# Shaping a minibinder for an ArsR/SmtB transcription factor

How do you grip a surface that changes its chemistry every few ångströms? This site on an ArsR/SmtB family transcription factor from an unclassified Curtobacterium combines a helix carrying both positive and negative charges, a small hydrophobic patch and a proline-rich loop. A binder has to cover the greasy parts without leaving nearby polar groups short of partners.

The target sequence is: MSESSSEPAVLDIISGLGNVTRALIIRSLSGMATPRSADEIAETLNVSRDNAQEHIAVLAKLGVLTLTPAAGPTARPRYLVDTETLSRRLEQTRTYLLNQ

The starting design, an 81-residue minibinder, is: MTKKEINEAEDYFFYLMVKGPPASKGAEKEELEKFIKAMKEYGINDEEELKKLFYAAIKVKNSKERRKAKKAFKKLVKKAA

Predicted complex (target, then binder):
Amino acid sequence: MSESSSEPAVLDIISGLGNVTRALIIRSLSGMATPRSADEIAETLNVSRDNAQEHIAVLAKLGVLTLTPAAGPTARPRYLVDTETLSRRLEQTRTYLLNQ
Amino acid sequence: MTKKEINEAEDYFFYLMVKGPPASKGAEKEELEKFIKAMKEYGINDEEELKKLFYAAIKVKNSKERRKAKKAFKKLVKKAA
């Protein structure tokens, strides 16, 4: 009877990561030394910038991205995987699915 | 405005929608001033419309609101270009 409080967060992560394009964004960004802009992400996955931005917004809402703000008016915001948060939420999901 | 500048302005506006709300009223004022300054450097000078769009961006809660705000911002950018 102590299990249920994590369920909404787990269902959100399953819904958010249960998309091929978003999984590929995470994989492409994971382990990179440098953050990537929405344009760079879109180019890597061969999708439109608007499409990449919609996926980035979903991932950002899940808290699994680190957002690097623009430094000055000509710099574009960049994104990187928040590996600590992603790992923690995946472990929470594993525990939930195994009923532990 | 060049293609690069248009993309940069649109990326900045998108960032406002996804970074999360400002931590305080003071931070909100500072972010608004930075946004207006940055947009003016791109040649977008309608401060009243920029202020409206800033508040629309930081209040976005879902994809429908995000797409609406993006469309309105793209229209403003196109008018300035």

The binder's first helix lies across the target's R49, Q53, I56, A57 and L67 and reaches the loop from P69 to P77. Its second helix meets that loop at P73, and its fourth faces the target's D50 and E54.

Every structure and outcome here comes from a computer prediction, with no experiment behind it. Each candidate is compared with the parent, the best design up to that point. Edits always refer to binder residues.

1. F14T with R67K ranks far worse. In the parent, the ring of F14 rests against the target's Q53, I56 and A57, while binder R67 only grazes the target's E54. The candidate has no reliable docked structure, so its contacts cannot be read. A small threonine probably covers too little of the patch, though the edits are not tested separately.

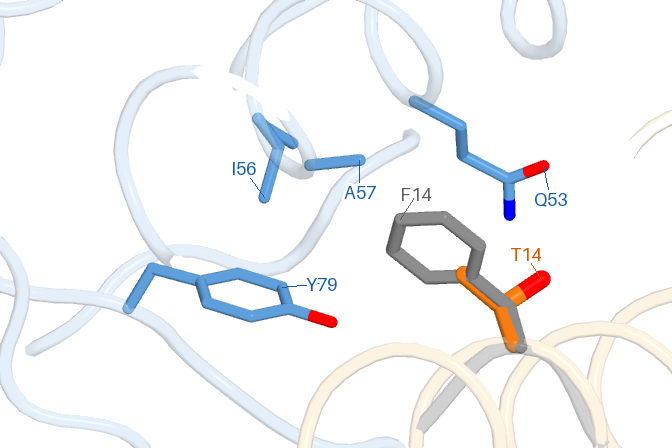
F14T overlaid on the parent's pose near target Q53, I56, A57 and Y79, with the old side chain gray, the new one orange and target residues blue. The close-ups each come from a single predicted structure, whose polar contacts are dashed; the text counts only contacts that most of the models share.

2. The calculation strongly disfavors F14E, V18A and R66I together, and cannot place this binder with confidence. The edits put a charge where the ring was, shrink the valine touching the target's A57 and L67, and remove the arginine paired with its E54. Any of these could be costly.

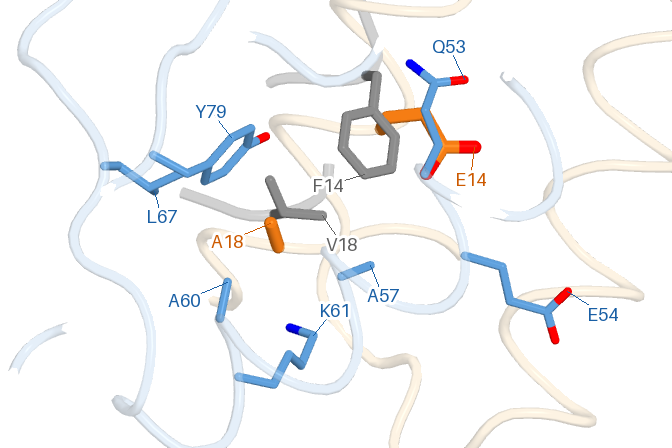
F14E and V18A with target Q53, A57, L67 and their neighbors.

3. A69T with K70M ranks worse. Position 69 makes no lasting contact with either side chain. K70, however, forms salt bridges to the target's D50 and E54 and a hydrogen bond to its Q53. Methionine has similar reach but no charge, and keeps none of these. Binder R67 settles against E54, apparently without making up the loss.

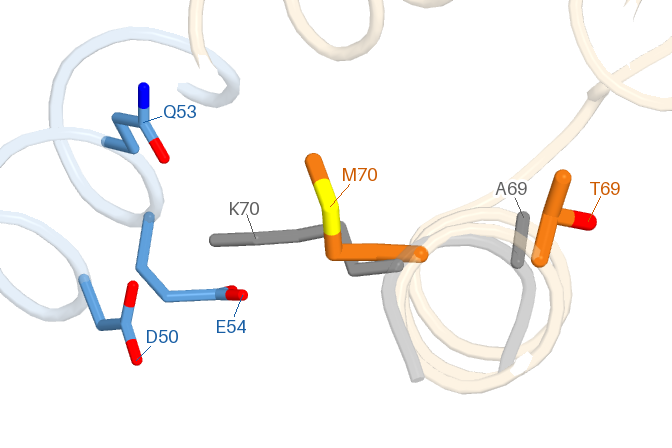
K70M and A69T with target D50, Q53 and E54.

4. Combining N7Y, F14L and E65D gives a far worse ranking, and the docking becomes uncertain. N7 donates or accepts hydrogen bonds readily and makes one with the target's R49 in the parent, where E65 has no steady partner. Leucine keeps position 14 hydrophobic, so the flat shape of phenylalanine may matter, but the bulky tyrosine at 7 is also a suspect.

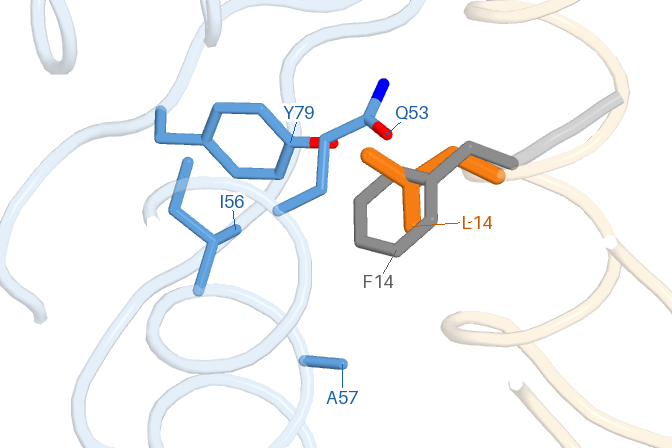
F14L beside target Q53, I56, A57 and Y79.

5. Y15Q with R67N ranks far better. Y15 lies against the target's L67, P69 and P77. Glutamine keeps those contacts, reaches A70 as well, and hydrogen-bonds to its backbone. A slim, flexible amide plausibly suits a loop with exposed backbone groups. Nearby, binder K19 gains contact with the target's L67, while V18 loses A57. Binder N67 skims E54 just as the arginine did, so the contacts point toward Q15 without isolating it. Both edits carry forward in the new parent.

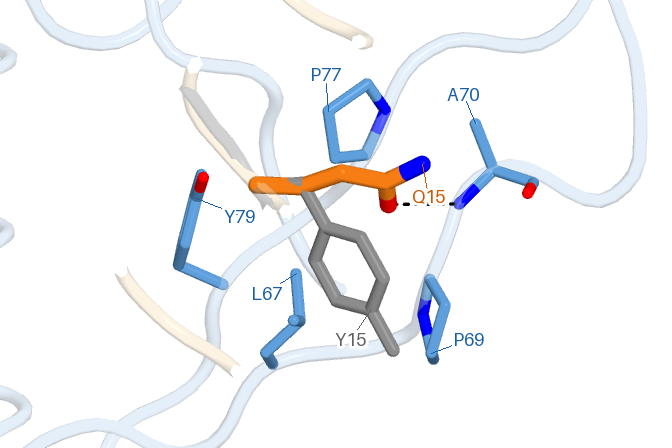
Y15Q among target L67, P69, A70, P77 and Y79.

6. E10M, F14R and K74Y are heavily disfavored as a set, with no dependable model of the complex. Two of the edits remove salt bridges, from E10 to the target's R49 and from K74 to its D50. The third puts a positive charge on the hydrophobic patch. Their shares of the damage cannot be separated.

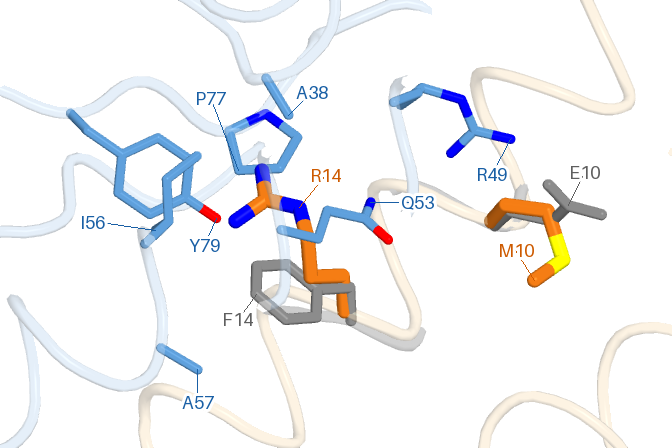
F14R and E10M overlaid on the parent's pose near target R49, Q53, I56 and A57.

7. Pairing N7Y with Q15Y ranks far worse. Y7 still touches the target's R49, hydrogen-bonding through backbone, and also meets R76. Restoring Y15 loses the bond to the target's A70 and reverses the nearby shifts: V18 regains A57 and K19 leaves L67. Since binder N67 is still present, this supports Q15 as the source of the earlier gain, although N7Y clouds the comparison.

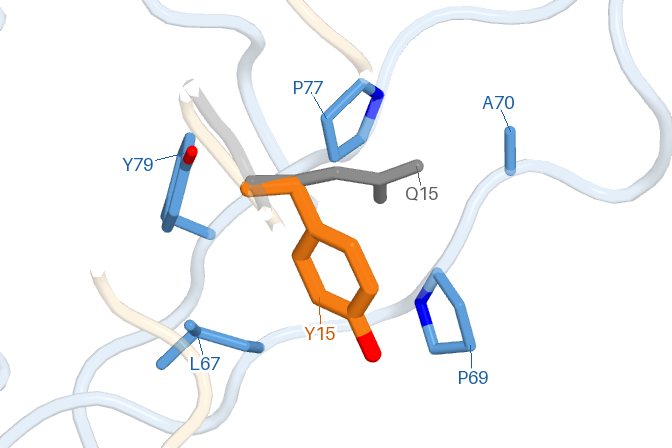
Q15Y with target L67, P69, A70, P77 and Y79.

8. E8Q, Y12W and E41D leave the ranking about level. Q8 trades a salt bridge with the target's R76 for a hydrogen bond to the backbone of T74. W12 adds the target's A70 to the tyrosine's contact with G72, while the shorter D41 nearly loses P73. Small gains and losses may cancel along this loop. The parent stays.

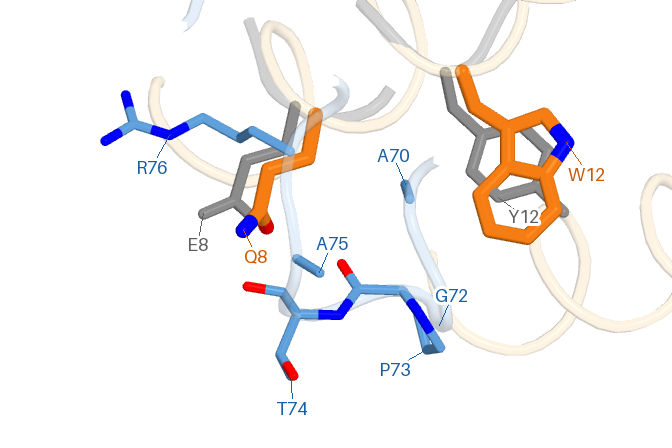
E8Q and Y12W along the target loop, including A70, G72, T74 and R76.

9. With D11Q and V18I, the design ranks far worse and lacks a trustworthy docking. Although D11 sits near the target's like-charged D39, it forms salt bridges with R49 and R76, hydrogen-bonds to Q53 and touches P77. A neutral glutamine probably cannot hold that network together. The larger isoleucine could also crowd the target's L67.

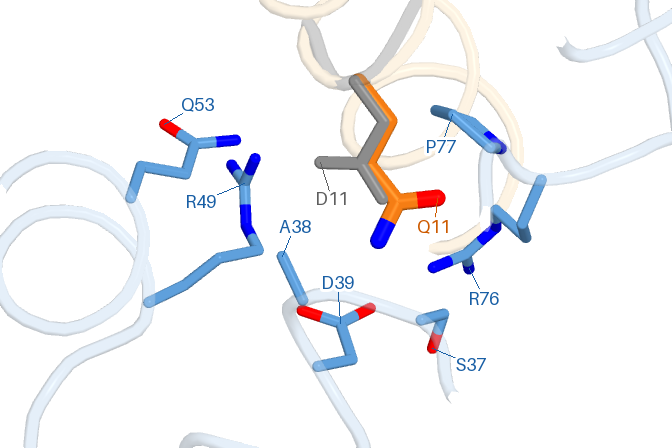
D11Q overlaid on the parent's pose among target D39, R49, Q53, R76 and P77.

10. F14M plus K19M is strongly disfavored, and again no placement is convincing. Methionine is hydrophobic but flexible, and may be a poor substitute for a rigid ring over the target's I56 and A57. The other edit alters the lysine that leans on the target's L67, so position 14 cannot take all the blame.

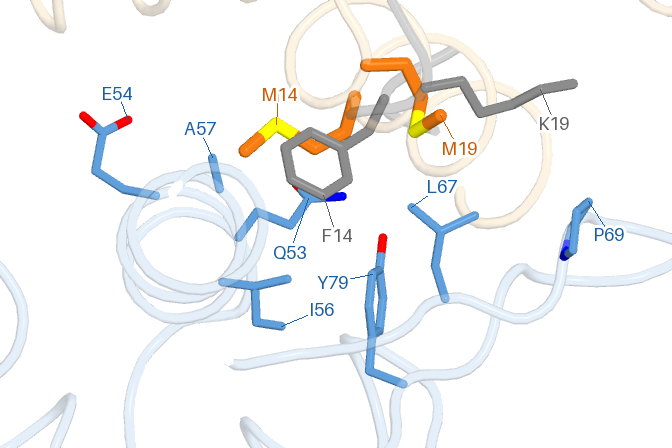
F14M and K19M near target Q53, I56, A57, L67 and P69.

11. The trio E10D, K61H and R66N ranks worse. D10 keeps the salt bridge to the target's R49 and adds a hydrogen bond to Q53, but brings its charge close to the target's D50. Binder H61 preserves the backbone hydrogen bond to the target's own K61. N66 loses the salt bridge to E54 and almost all contact with A57. That loss and the new repulsion are the likely costs.

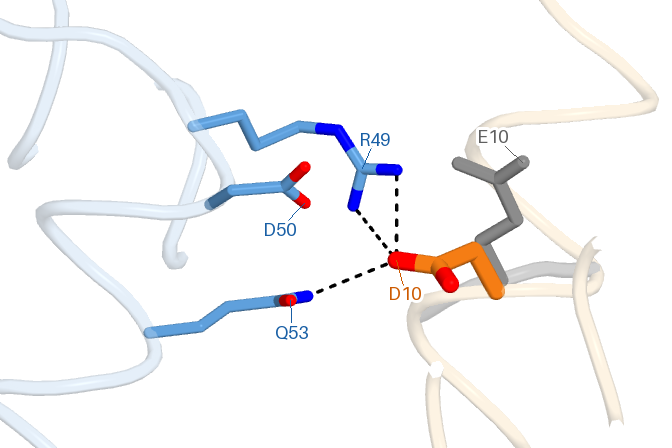
E10D beside target R49, D50 and Q53.

12. E8S, K61W and R66W together rank far worse, leaving the binder's position unresolved. Serine removes the charge that pairs with the target's R76, and tryptophan at 66 cannot form a salt bridge with its E54. Two large rings at positions 61 and 66 may also be hard to accommodate.

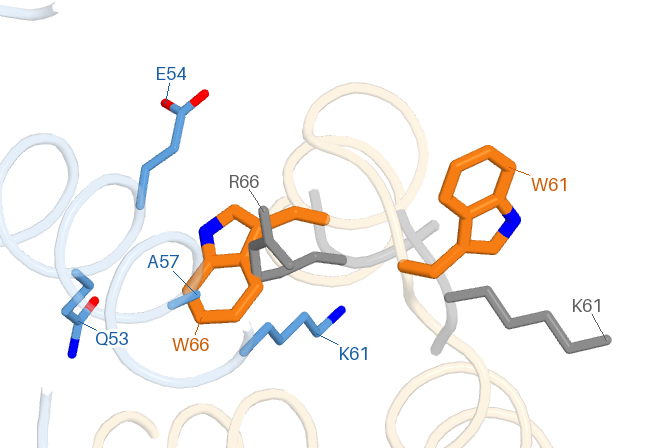
R66W and K61W near target Q53, E54, A57 and K61.

13. The calculation sharply disfavors F14A with Q15Y and offers no reliable complex. Alanine leaves little to cover the target's I56 and A57, and tyrosine lacks the amide that reaches its A70. The starting design docks with Y15, which makes the missing ring at 14 the likelier cause of the uncertain placement.

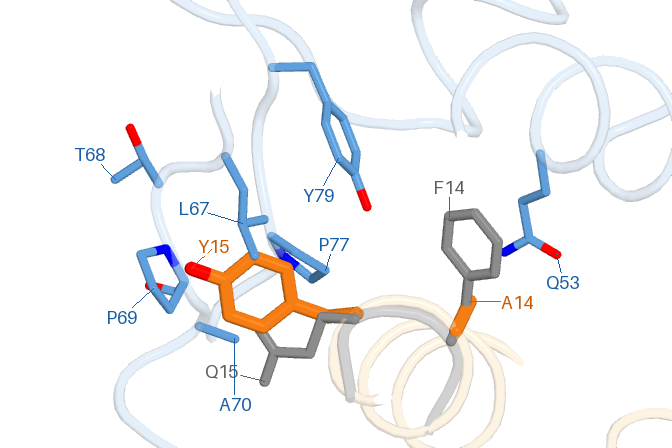
Q15Y and F14A overlaid on the parent's pose near target Q53, L67, P69, A70 and P77.

14. E8Q with K61F ranks far worse. Q8 again exchanges its salt bridge to the target's R76 for a hydrogen bond to the T74 backbone, and binder F61 keeps the backbone bond to the target's K61. These modest changes do not explain so large a drop, especially as E8Q also appears in level-ranking candidate 8.

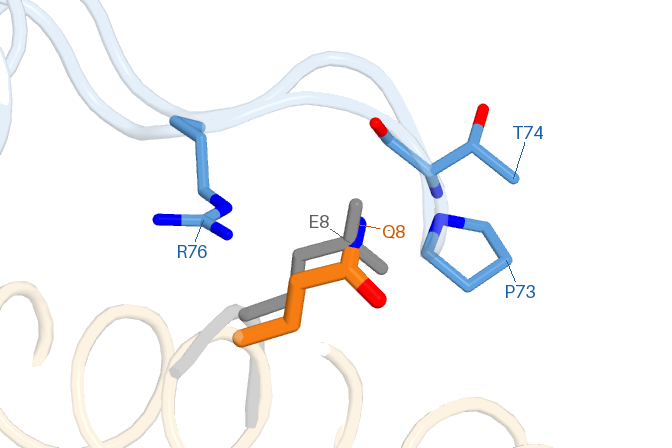
E8Q next to target P73, T74 and R76.

15. For E41D with K70L the ranking is far worse, and the docking is in doubt. Shortening E41 weakens its reach toward the target's P73, but candidate 8 tolerates that edit. Suspicion falls on leucine, which can replace neither K70's salt bridge to the target's D50 nor its hydrogen bond to Q53.

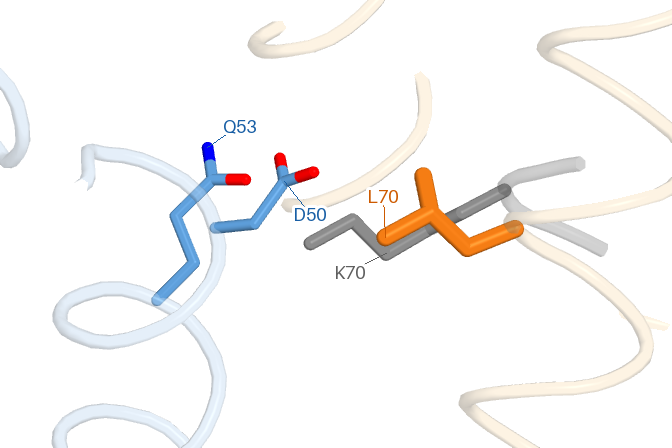
K70L facing target D50 and Q53.

16. E41Y, K61F and K74R together rank better. Y41 extends the glutamate's contact with the target's P73 to T74, and aromatic rings often sit well against proline. R74 keeps the salt bridge to the target's D50, despite approaching the like-charged R49. F61 retains its backbone bond; its presence here and in candidate 14 leaves its own effect unclear. Better coverage of the loop is a plausible reason for the gain, but no edit is isolated. All three pass into the new parent.

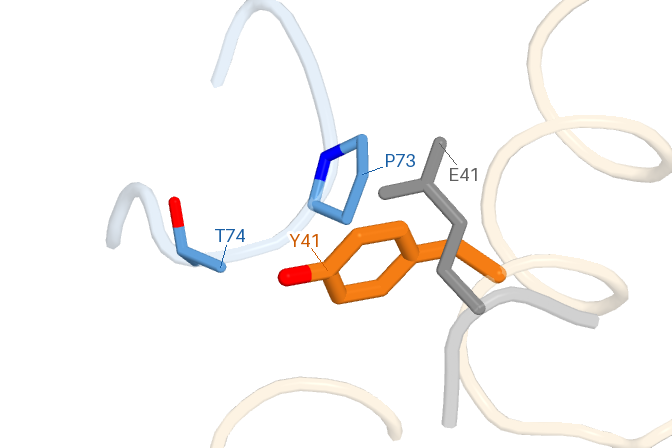
E41Y with target P73 and T74.

17. E10Q, A38F and K70H rank worse in combination. F38 spreads over the target's A71, G72 and P73, where alanine hardly makes contact. But Q10 swaps its salt bridge with the target's R49 for hydrogen bonds to R49 and Q53, and H70 loses the bond to Q53 and only brushes D50. Binder Y12 also lets go of G72, and S63 of E54. The added ring seems not to repay these losses.

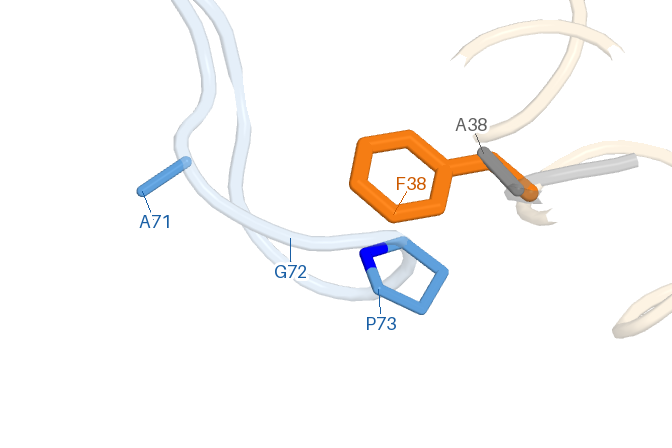
A38F with target A71, G72 and P73.

Candidate 16 is the best design overall. It carries Y15Q, E41Y, K61F, R67N and K74R, ranks far better than the start, and has a confidently predicted interface.

Its sequence is: MTKKEINEAEDYFFQLMVKGPPASKGAEKEELEKFIKAMKYYGINDEEELKKLFYAAIKVFNSKERNKAKKAFRKLVKKAA

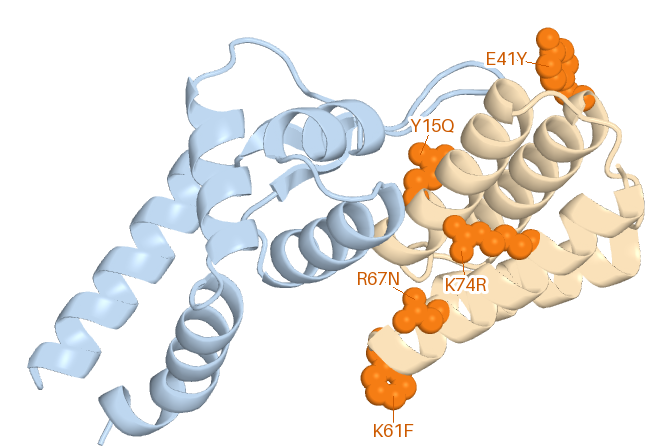
The final complex, with the target pale blue, the binder pale orange and side chains that differ from the start as orange spheres.

So what does this target want? On the first helix, the predictions favor phenylalanine at 14 over the target's Q53, I56 and A57. Every candidate replacing it ranks far worse, though each also carries other edits. They favor glutamine over tyrosine at 15, where it bonds to the target's A70 backbone, with V18 and K19 resting on L67. Acidic side chains at 10 and 11 meet the target's arginines, and glutamate at 10 avoids the approach to D50 seen with aspartate.

On the fourth helix, the predictions favor long, positive side chains facing the target's acids: R66 for E54, and K70 plus a lysine or arginine at 74 for D50. On the second, Y41 and Y42 cover the target's P73 in the best design. The edits to avoid, by these calculations, are those that remove the ring at 14, restore tyrosine at 15, or neutralize the charges at 10, 11, 66 and 70.